# Shaping a minibinder against a bacterial hemerythrin-like domain

A tryptophan stands on one of the helices of our target, a bacterial hemerythrin-like domain-containing protein. Around it lies a mixed surface of acidic, basic and nonpolar side chains. Our 91-residue minibinder approaches this surface with its second and third helices.

The target sequence: MNMIDSIEGRHAEMLQIISDLRAMMTMQQLKILPTAKTAHQLICELSDKMKAHIADQDAGIYPDLLVHEDAKLKSMAWGFINGQKPMRSQFDAYHQKWLKECDFNFTEEFLSDTHELFKMIEERIERETKVLVPTLRSAGMYEQSIAAH

The starting binder: MSKKEKKEKEALIKFFDYLKNFLKKNIKKIDSAEELLEQAMKAFDKYASDSSFYSRDQLRNLFKELVNAFKAGDYDEIFRIIEEEKEKVRR

Folding the sequences together gives this model.
Amino acid sequence: MNMIDSIEGRHAEMLQIISDLRAMMTMQQLKILPTAKTAHQLICELSDKMKAHIADQDAGIYPDLLVHEDAKLKSMAWGFINGQKPMRSQFDAYHQKWLKECDFNFTEEFLSDTHELFKMIEERIERETKVLVPTLRSAGMYEQSIAAH
Amino acid sequence: MSKKEKKEKEALIKFFDYLKNFLKKNIKKIDSAEELLEQAMKAFDKYASDSSFYSRDQLRNLFKELVNAFKAGDYDEIFRIIEEEKEKVRR
Repeated sequence: MNMIDSIEGRHAEMLQIISDLRAMMTMQQLKILPTAKTAHQLICELSDKMKAHIADQDAGIYPDLLVHEDAKLKSMAWGFINGQKPMRSQFDAYHQKWLKECDFNFTEEFLSDTHELFKMIEERIERETKVLVPTLRSAGMYEQSIAAH
Repeated sequence: MSKKEKKEKEALIKFFDYLKNFLKKNIKKIDSAEELLEQAMKAFDKYASDSSFYSRDQLRNLFKELVNAFKAGDYDEIFRIIEEEKEKVRR
């Protein structure tokens, strides 16, 4: 599995978790304690997967792009890297507000904040799908190859 | 050794020295691997951009090693990596 396939696989996993979470994002559902616990668990899993996704990009594609001879690829990398800063800030604030105490007392404000978190993740995934991945492909990066020995 | 090669070598040594000293002072204040990459790339652009002594592959591998050490919380490894690469350039 090459780097692009890994990016797209992680996108699918996170979008599936968001889809599952959206199915339980009502006040009626979240009053049911097992449902609230499941939502908390899935949100933590989503957060962990997004952090791992960013960490893989930091260790993989961003070093490659930052040293690339094409200045446009370098600029694109900076744009994605800079976009991670407000994302991390929003994840931290959300965790502090809703997840740290494990009290499962979720309100209308929780629903609103959670939908904003989903939107942020979905918008990042969309930019990666529509800008990052096609640009990597056009540059001939991360070609699938059979190792020659 | 040509005058250009000597100048490029000296520029790389300055890059490595700057980066090591900067991180010794600031590593606990760096909140993320992307911030580490930002500082390392800015340092390289400032001191050693376009150096023929340090290939794009070498720079990429340096950045990947630094990120992995940072993710592991192994700051001693970060400094070991920088010093090792610096010594390779002196060869």

Every structure and outcome here is a model's prediction, so experiments could tell a different story. Each mutant carries one change and is compared with the parent, the best design up to that point.

## The middle of helix 3 and the start of helix 2

True or false: F63R would favor binding to the target? False; it is predicted to disfavor binding heavily. The binder's Phe63 rests against the target's Pro63 and Val67, and with arginine there, no reliable bound arrangement emerges. Those nonpolar neighbors probably offer a charged group nothing in return for the water it must shed.

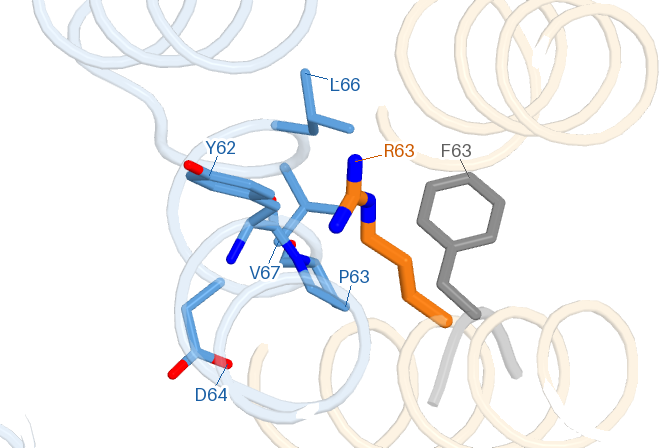
F63R overlaid on the parent's pose near the target's Pro63, Leu66 and Val67, with the old side chain gray, the new one orange and target residues blue. In every panel, a dashed line is a polar contact in that particular model; the description keeps to bonds found in a majority of the models.

Which binds more tightly, the E34K mutant or the parent? The parent, by a wide predicted margin. The binder's Glu34 lies against the target's Ile81, hydrogen-bonds to Gln84 and forms a salt bridge with Arg88, though it sits close to the like-charged Asp58. Lysine might seem to suit that aspartate, yet the mutant cannot be placed with confidence. It plausibly brings bulk and positive charge too near the target's Lys85 and Arg88.

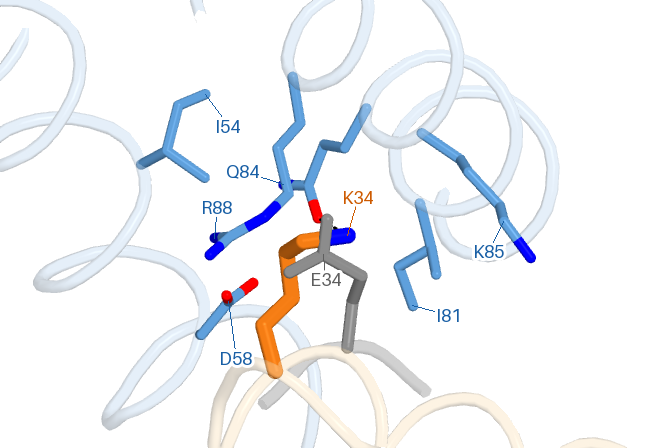
E34K among the target's Asp58, Gln84, Lys85 and Arg88.

Does E34G, at the same position, improve recognition of the target? Yes, predicted recognition improves. The glutamate's contacts vanish, but so does its charge beside the target's Asp58, and the glycine backbone now hydrogen-bonds to that aspartate. The binder's Asp31 replaces Ser32 against Arg88, while its Glu35 reaches Lys85 and its Leu37 reaches Tyr62. Despite small losses along helix 3, a closer backbone approach seems worth more than the side chain. This mutant becomes the parent.

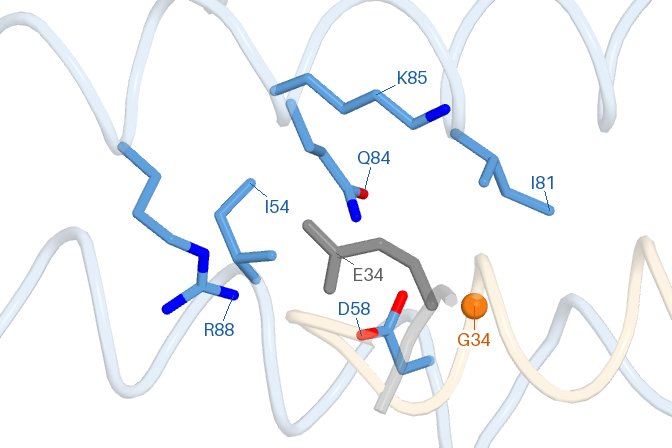
E34G with the target's Asp58, Ile81, Gln84 and Arg88.

## Along helix 3

K71N: keep or toss? Either, as predicted binding is about the same. The binder's Lys71, toward the end of helix 3, only grazes the target's Ala59, and asparagine brushes Ala55 and Ala59 just as lightly. Neither has a real grip in this pose, and the parent stays.

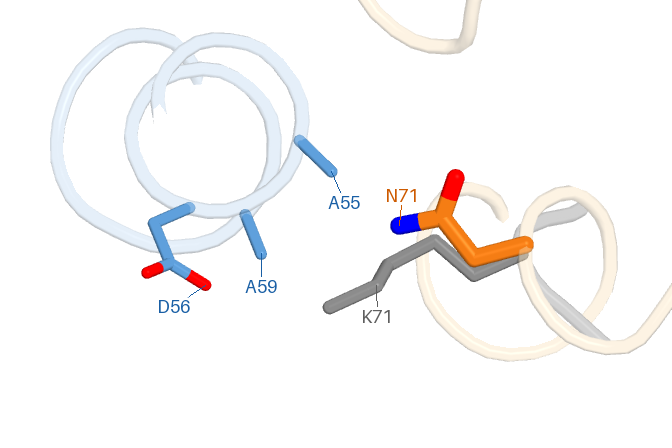
K71N near the target's Ala55, Asp56 and Ala59.

How would you describe the impact of L59M on binding? Negative, according to the prediction. The binder's Leu59 leans on the target's Val67, and methionine does too, so the contacts do not explain the loss. Perhaps the more flexible chain costs more to hold in place.

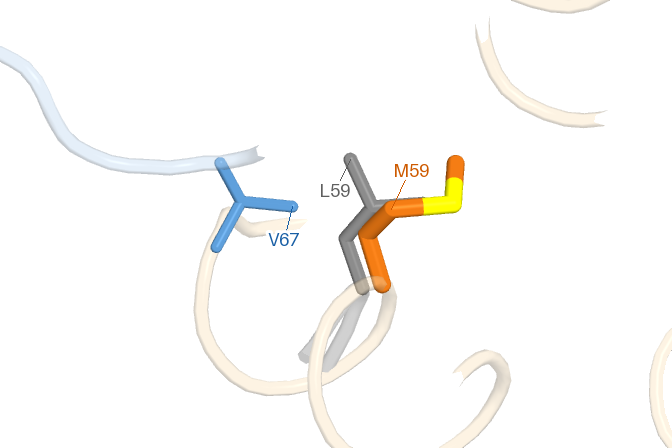
L59M beside the target's Val67.

Could R56E give the binder a tighter hold? No, the predicted hold is far looser. The binder's Arg56 hydrogen-bonds to the backbone of the target's Val67 and lies along Glu69 in the following loop. The glutamate mutant finds no dependable pose. It cannot donate that hydrogen bond, and its charge is likely unwelcome beside Glu69.

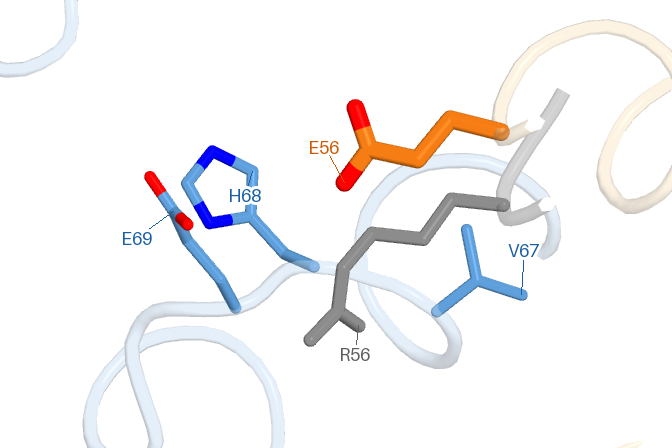
R56E overlaid on the parent's pose, with the target's Val67, His68 and Glu69.

## The helix 2 backbone and the charges of helix 3

True or false: G34H would favor binding? False; predicted binding suffers badly. The backbone hydrogen bond from the binder's Gly34 to the target's Asp58 gives way to no convincing complex at all. Histidine, like lysine, probably crowds this spot, whereas the original glutamate could partly pay for its bulk by pairing with Arg88.

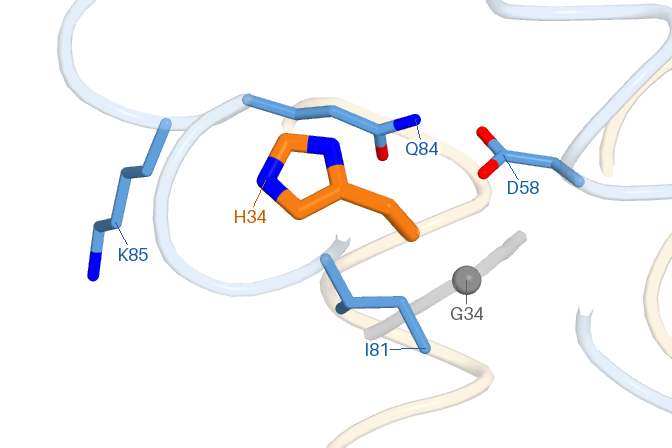
G34H among the target's Asp58, Ile81, Gln84 and Lys85.

Compare the K64E mutant with the parent: which binds more tightly? The parent is expected to. The binder's Lys64 lies over the target's Pro63 and forms a salt bridge with Asp64. Glutamate keeps no lasting contact, and the binder's Glu35 also leaves Lys85. The simplest reading is that an attraction to Asp64 has become a repulsion.

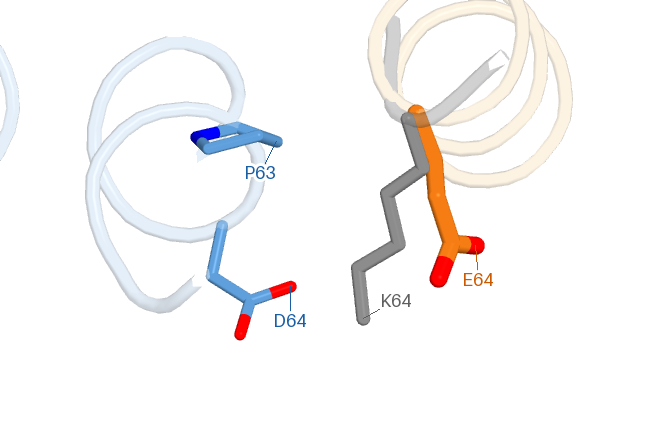
K64E near the target's Pro63 and Asp64.

Does R56I improve recognition? No, predicted recognition worsens sharply. Isoleucine touches the target's Val67 but gives up arginine's backbone hydrogen bond and its contact with Glu69. The binder's Lys71 gains a salt bridge to Asp56, but on helix 2, Glu35 loses Lys85, Met41 loses Leu66 and Asp45 loses Lys74. Since an uncharged replacement also does poorly, repulsion is unlikely to be the whole story at position 56.

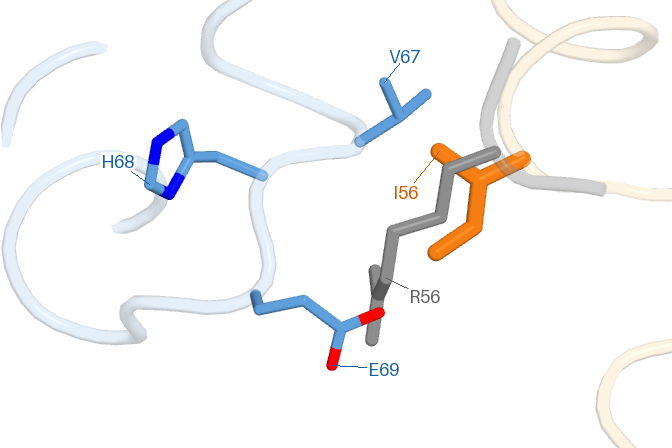
R56I with the target's Val67, His68 and Glu69.

## Around Asp58, the Glu69 loop and Trp78

Do we keep A33G or toss it? Keep it; predicted binding improves, and this is our new parent. The binder's Ala33 touches the target's Asp58, whereas glycine hydrogen-bonds to it through the backbone. The binder's Val67 also reaches Asp58 and its Lys71 pairs with Asp56, although its Asp45 parts from Lys74. The first turn of a helix has free NH groups that suit a carboxylate, and removing the methyl group probably lets Asp58 reach them.

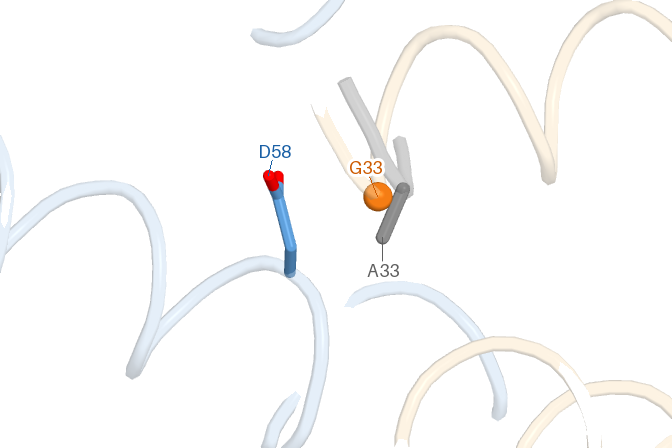
A33G beside the target's Asp58.

What impact does R56Y have on binding? Most likely a negative one, the model says. Tyrosine only skims the target's Val67, with neither the backbone hydrogen bond nor the Glu69 contact, and a new touch between the binder's Lys71 and Ala55 does not compensate. An acid, a branched chain and a ring all fall short here, which suggests that arginine's long reach and hydrogen-bonding tip matter.

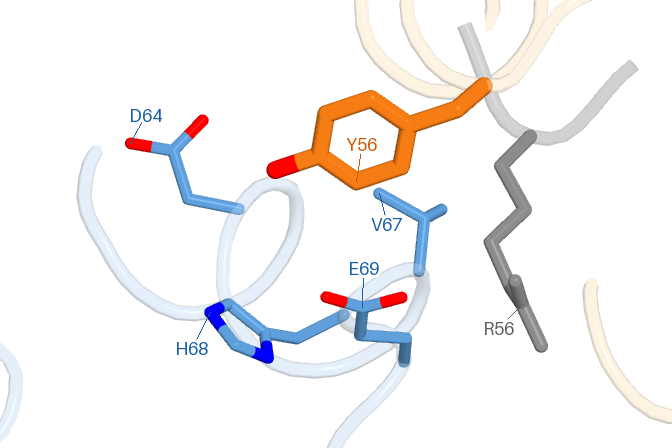
R56Y near the target's Asp64, Val67, His68 and Glu69.

Could E38Y tighten the hold on the target? No, the predicted hold stays similar. The binder's Glu38 rests against the target's Trp78, and tyrosine does the same. Two aromatic rings may look like natural partners, but the ring adds no new contact, and we stay with glutamate.

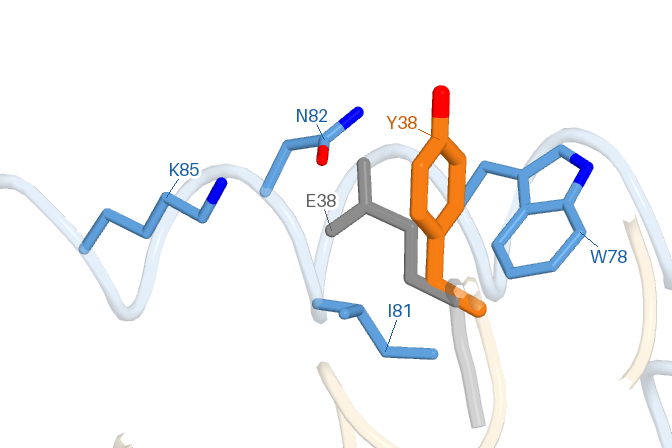
E38Y with the target's Trp78, Ile81, Asn82 and Lys85.

## Helix 3 over Ala55 and Pro63

True or false: K71N, made on the present parent, would favor binding? True, by prediction, and it is carried forward. The binder's Lys71 now has a salt bridge with the target's Asp56. Asparagine trades it for a hydrogen bond to the backbone of Ala55, and the binder's Lys64 regains contact with Gly60. The same change was neutral before A33G, so that glycine may have shifted the binder enough for the short amide to reach its partner.

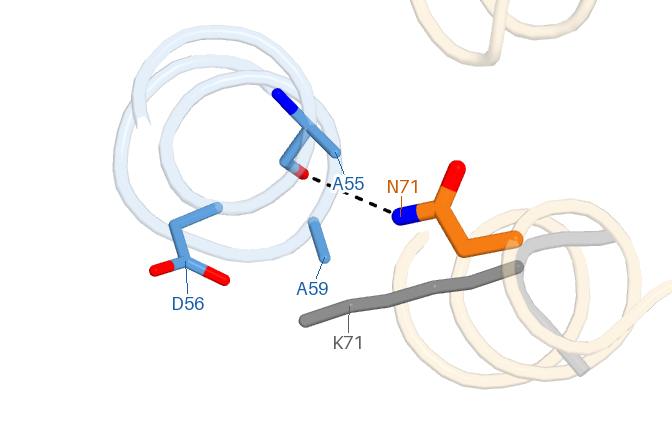
K71N with the target's Ala55, Asp56 and Ala59.

Which binds more tightly, the F63K mutant or the parent? The parent, and the computed gap is large. Phenylalanine covers the target's Pro63 and Val67, while lysine leaves the binder without a trustworthy placement. As with arginine, the likely problem is a charge pressed against a nonpolar patch.

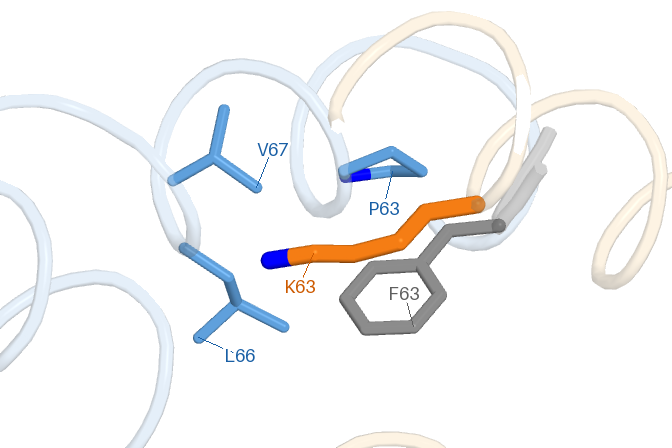
F63K overlaid on the parent's pose, with the target's Pro63, Leu66 and Val67.

Does F63L improve recognition? Yes, modelled recognition improves, making this mutant the parent. Leucine keeps the contact with the target's Pro63 and gives up Val67. Over on helix 2, the binder's Leu37 moves from Tyr62 to Asp58, and its Met41 meets Leu66. A smaller side chain that is still nonpolar may let both helices settle more snugly.

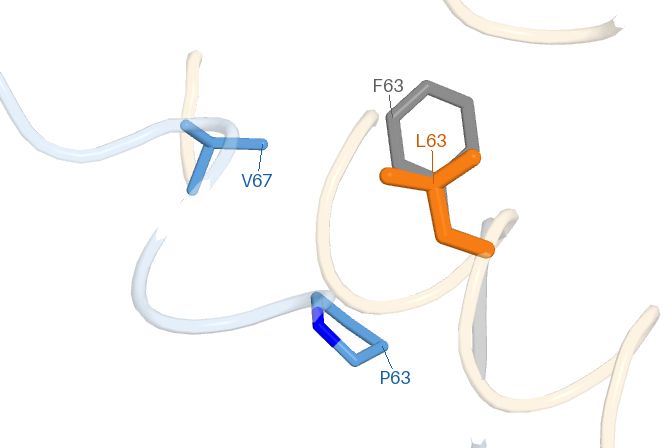
F63L against the target's Pro63 and Val67.

## The periphery and the center of the interface

E8D: keep or toss? Either; predicted binding is essentially unaffected. Position 8 is on the binder's first helix, where neither glutamate nor aspartate makes lasting contact with the target. The charge is also unchanged, and we retain the parent.

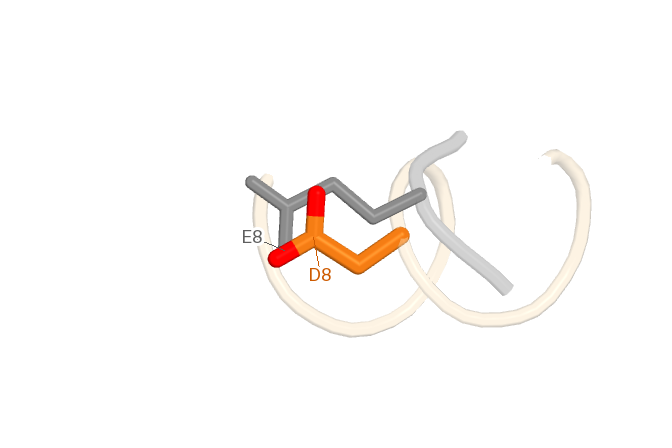
E8D, with no target residue close enough to draw.

How would you describe the impact of Y47I? Negligible, going by the prediction. Neither tyrosine nor isoleucine at this position in the binder's helix 2 engages the target steadily. Any effect on the binder's own stability is a separate question, and Tyr47 stays.

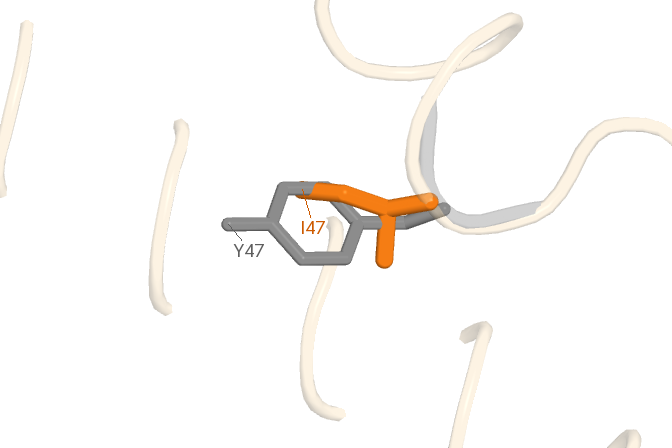
Y47I, with no target residue within drawing range.

Could L37K give a tighter hold? No, a much looser one is predicted. The binder's Leu37 nestles among the target's Asp58, Pro63 and Leu66. Lysine forms a salt bridge with Asp58 but abandons the two nonpolar residues. The binder's Lys42 reaches Trp78, yet Gly34 loses its hydrogen bond to Asp58, Asp31 leaves Arg88, and Glu38 loses the salt bridge it has with Lys85 in this parent. The new ion pair seems to come at the cost of the fit around it.

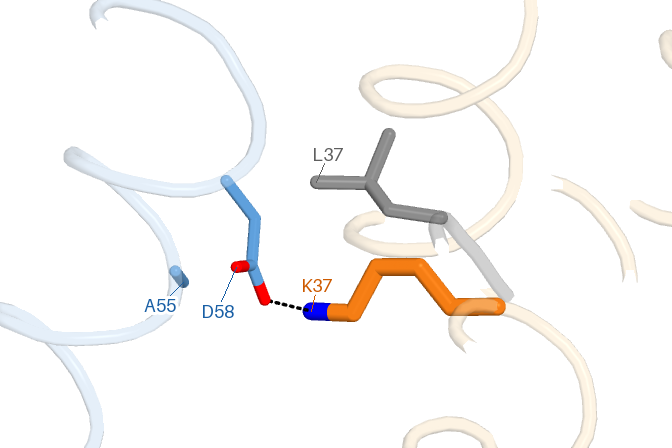
L37K near the target's Ala55 and Asp58, with the parent overlaid on the mutant's pose.

True or false: L63I would favor binding? False; it is expected to disfavor binding. Both isomers touch the target's Pro63, but with isoleucine the binder's Leu37 slips from Asp58 back to Tyr62. Branching closer to the backbone may undo the fit that leucine allows, so being nonpolar is apparently not enough.

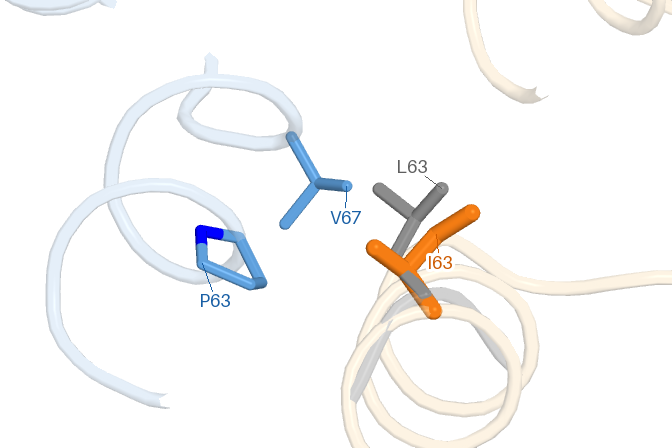
L63I against the target's Pro63 and Val67.

## What this target wants

The best design carries A33G, E34G, F63L and K71N. Its interface is modelled with confidence, and it is predicted to bind far better than the starting binder.

Its sequence: MSKKEKKEKEALIKFFDYLKNFLKKNIKKIDSGGELLEQAMKAFDKYASDSSFYSRDQLRNLLKELVNAFNAGDYDEIFRIIEEEKEKVRR

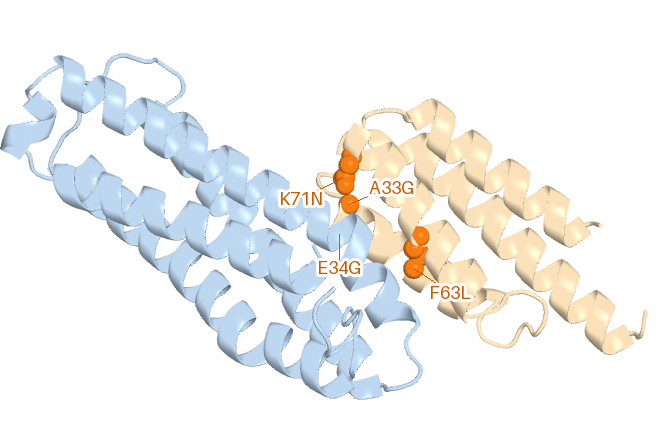
The final complex, with the target pale blue, the binder pale orange and the side chains that differ from the start as orange spheres.

The predictions favor glycine at binder positions 33 and 34, where the backbone can hydrogen-bond to the target's Asp58. In the center they favor nonpolar side chains of the right shape: Leu37 against the target's Pro63 and Leu66, Leu63 against Pro63, and Leu59 against Val67.

Around that center, they favor the binder's Arg56 for the backbone of the target's Val67, Lys64 for Asp64 and, with both glycines present, Asn71 for the backbone of Ala55. The binder's Asp31, Met41, Arg60 and Val67 also contribute contacts, though no mutant tests them. Position 38, facing Trp78, accepts glutamate or tyrosine.

The predictions advise against positive charge at binder positions 37 and 63, lysine or histidine at 34, an acid at 64, and giving up Arg56. Even the gentle swaps to methionine at 59 and isoleucine at 63 cost predicted binding, so shape deserves as much attention here as polarity.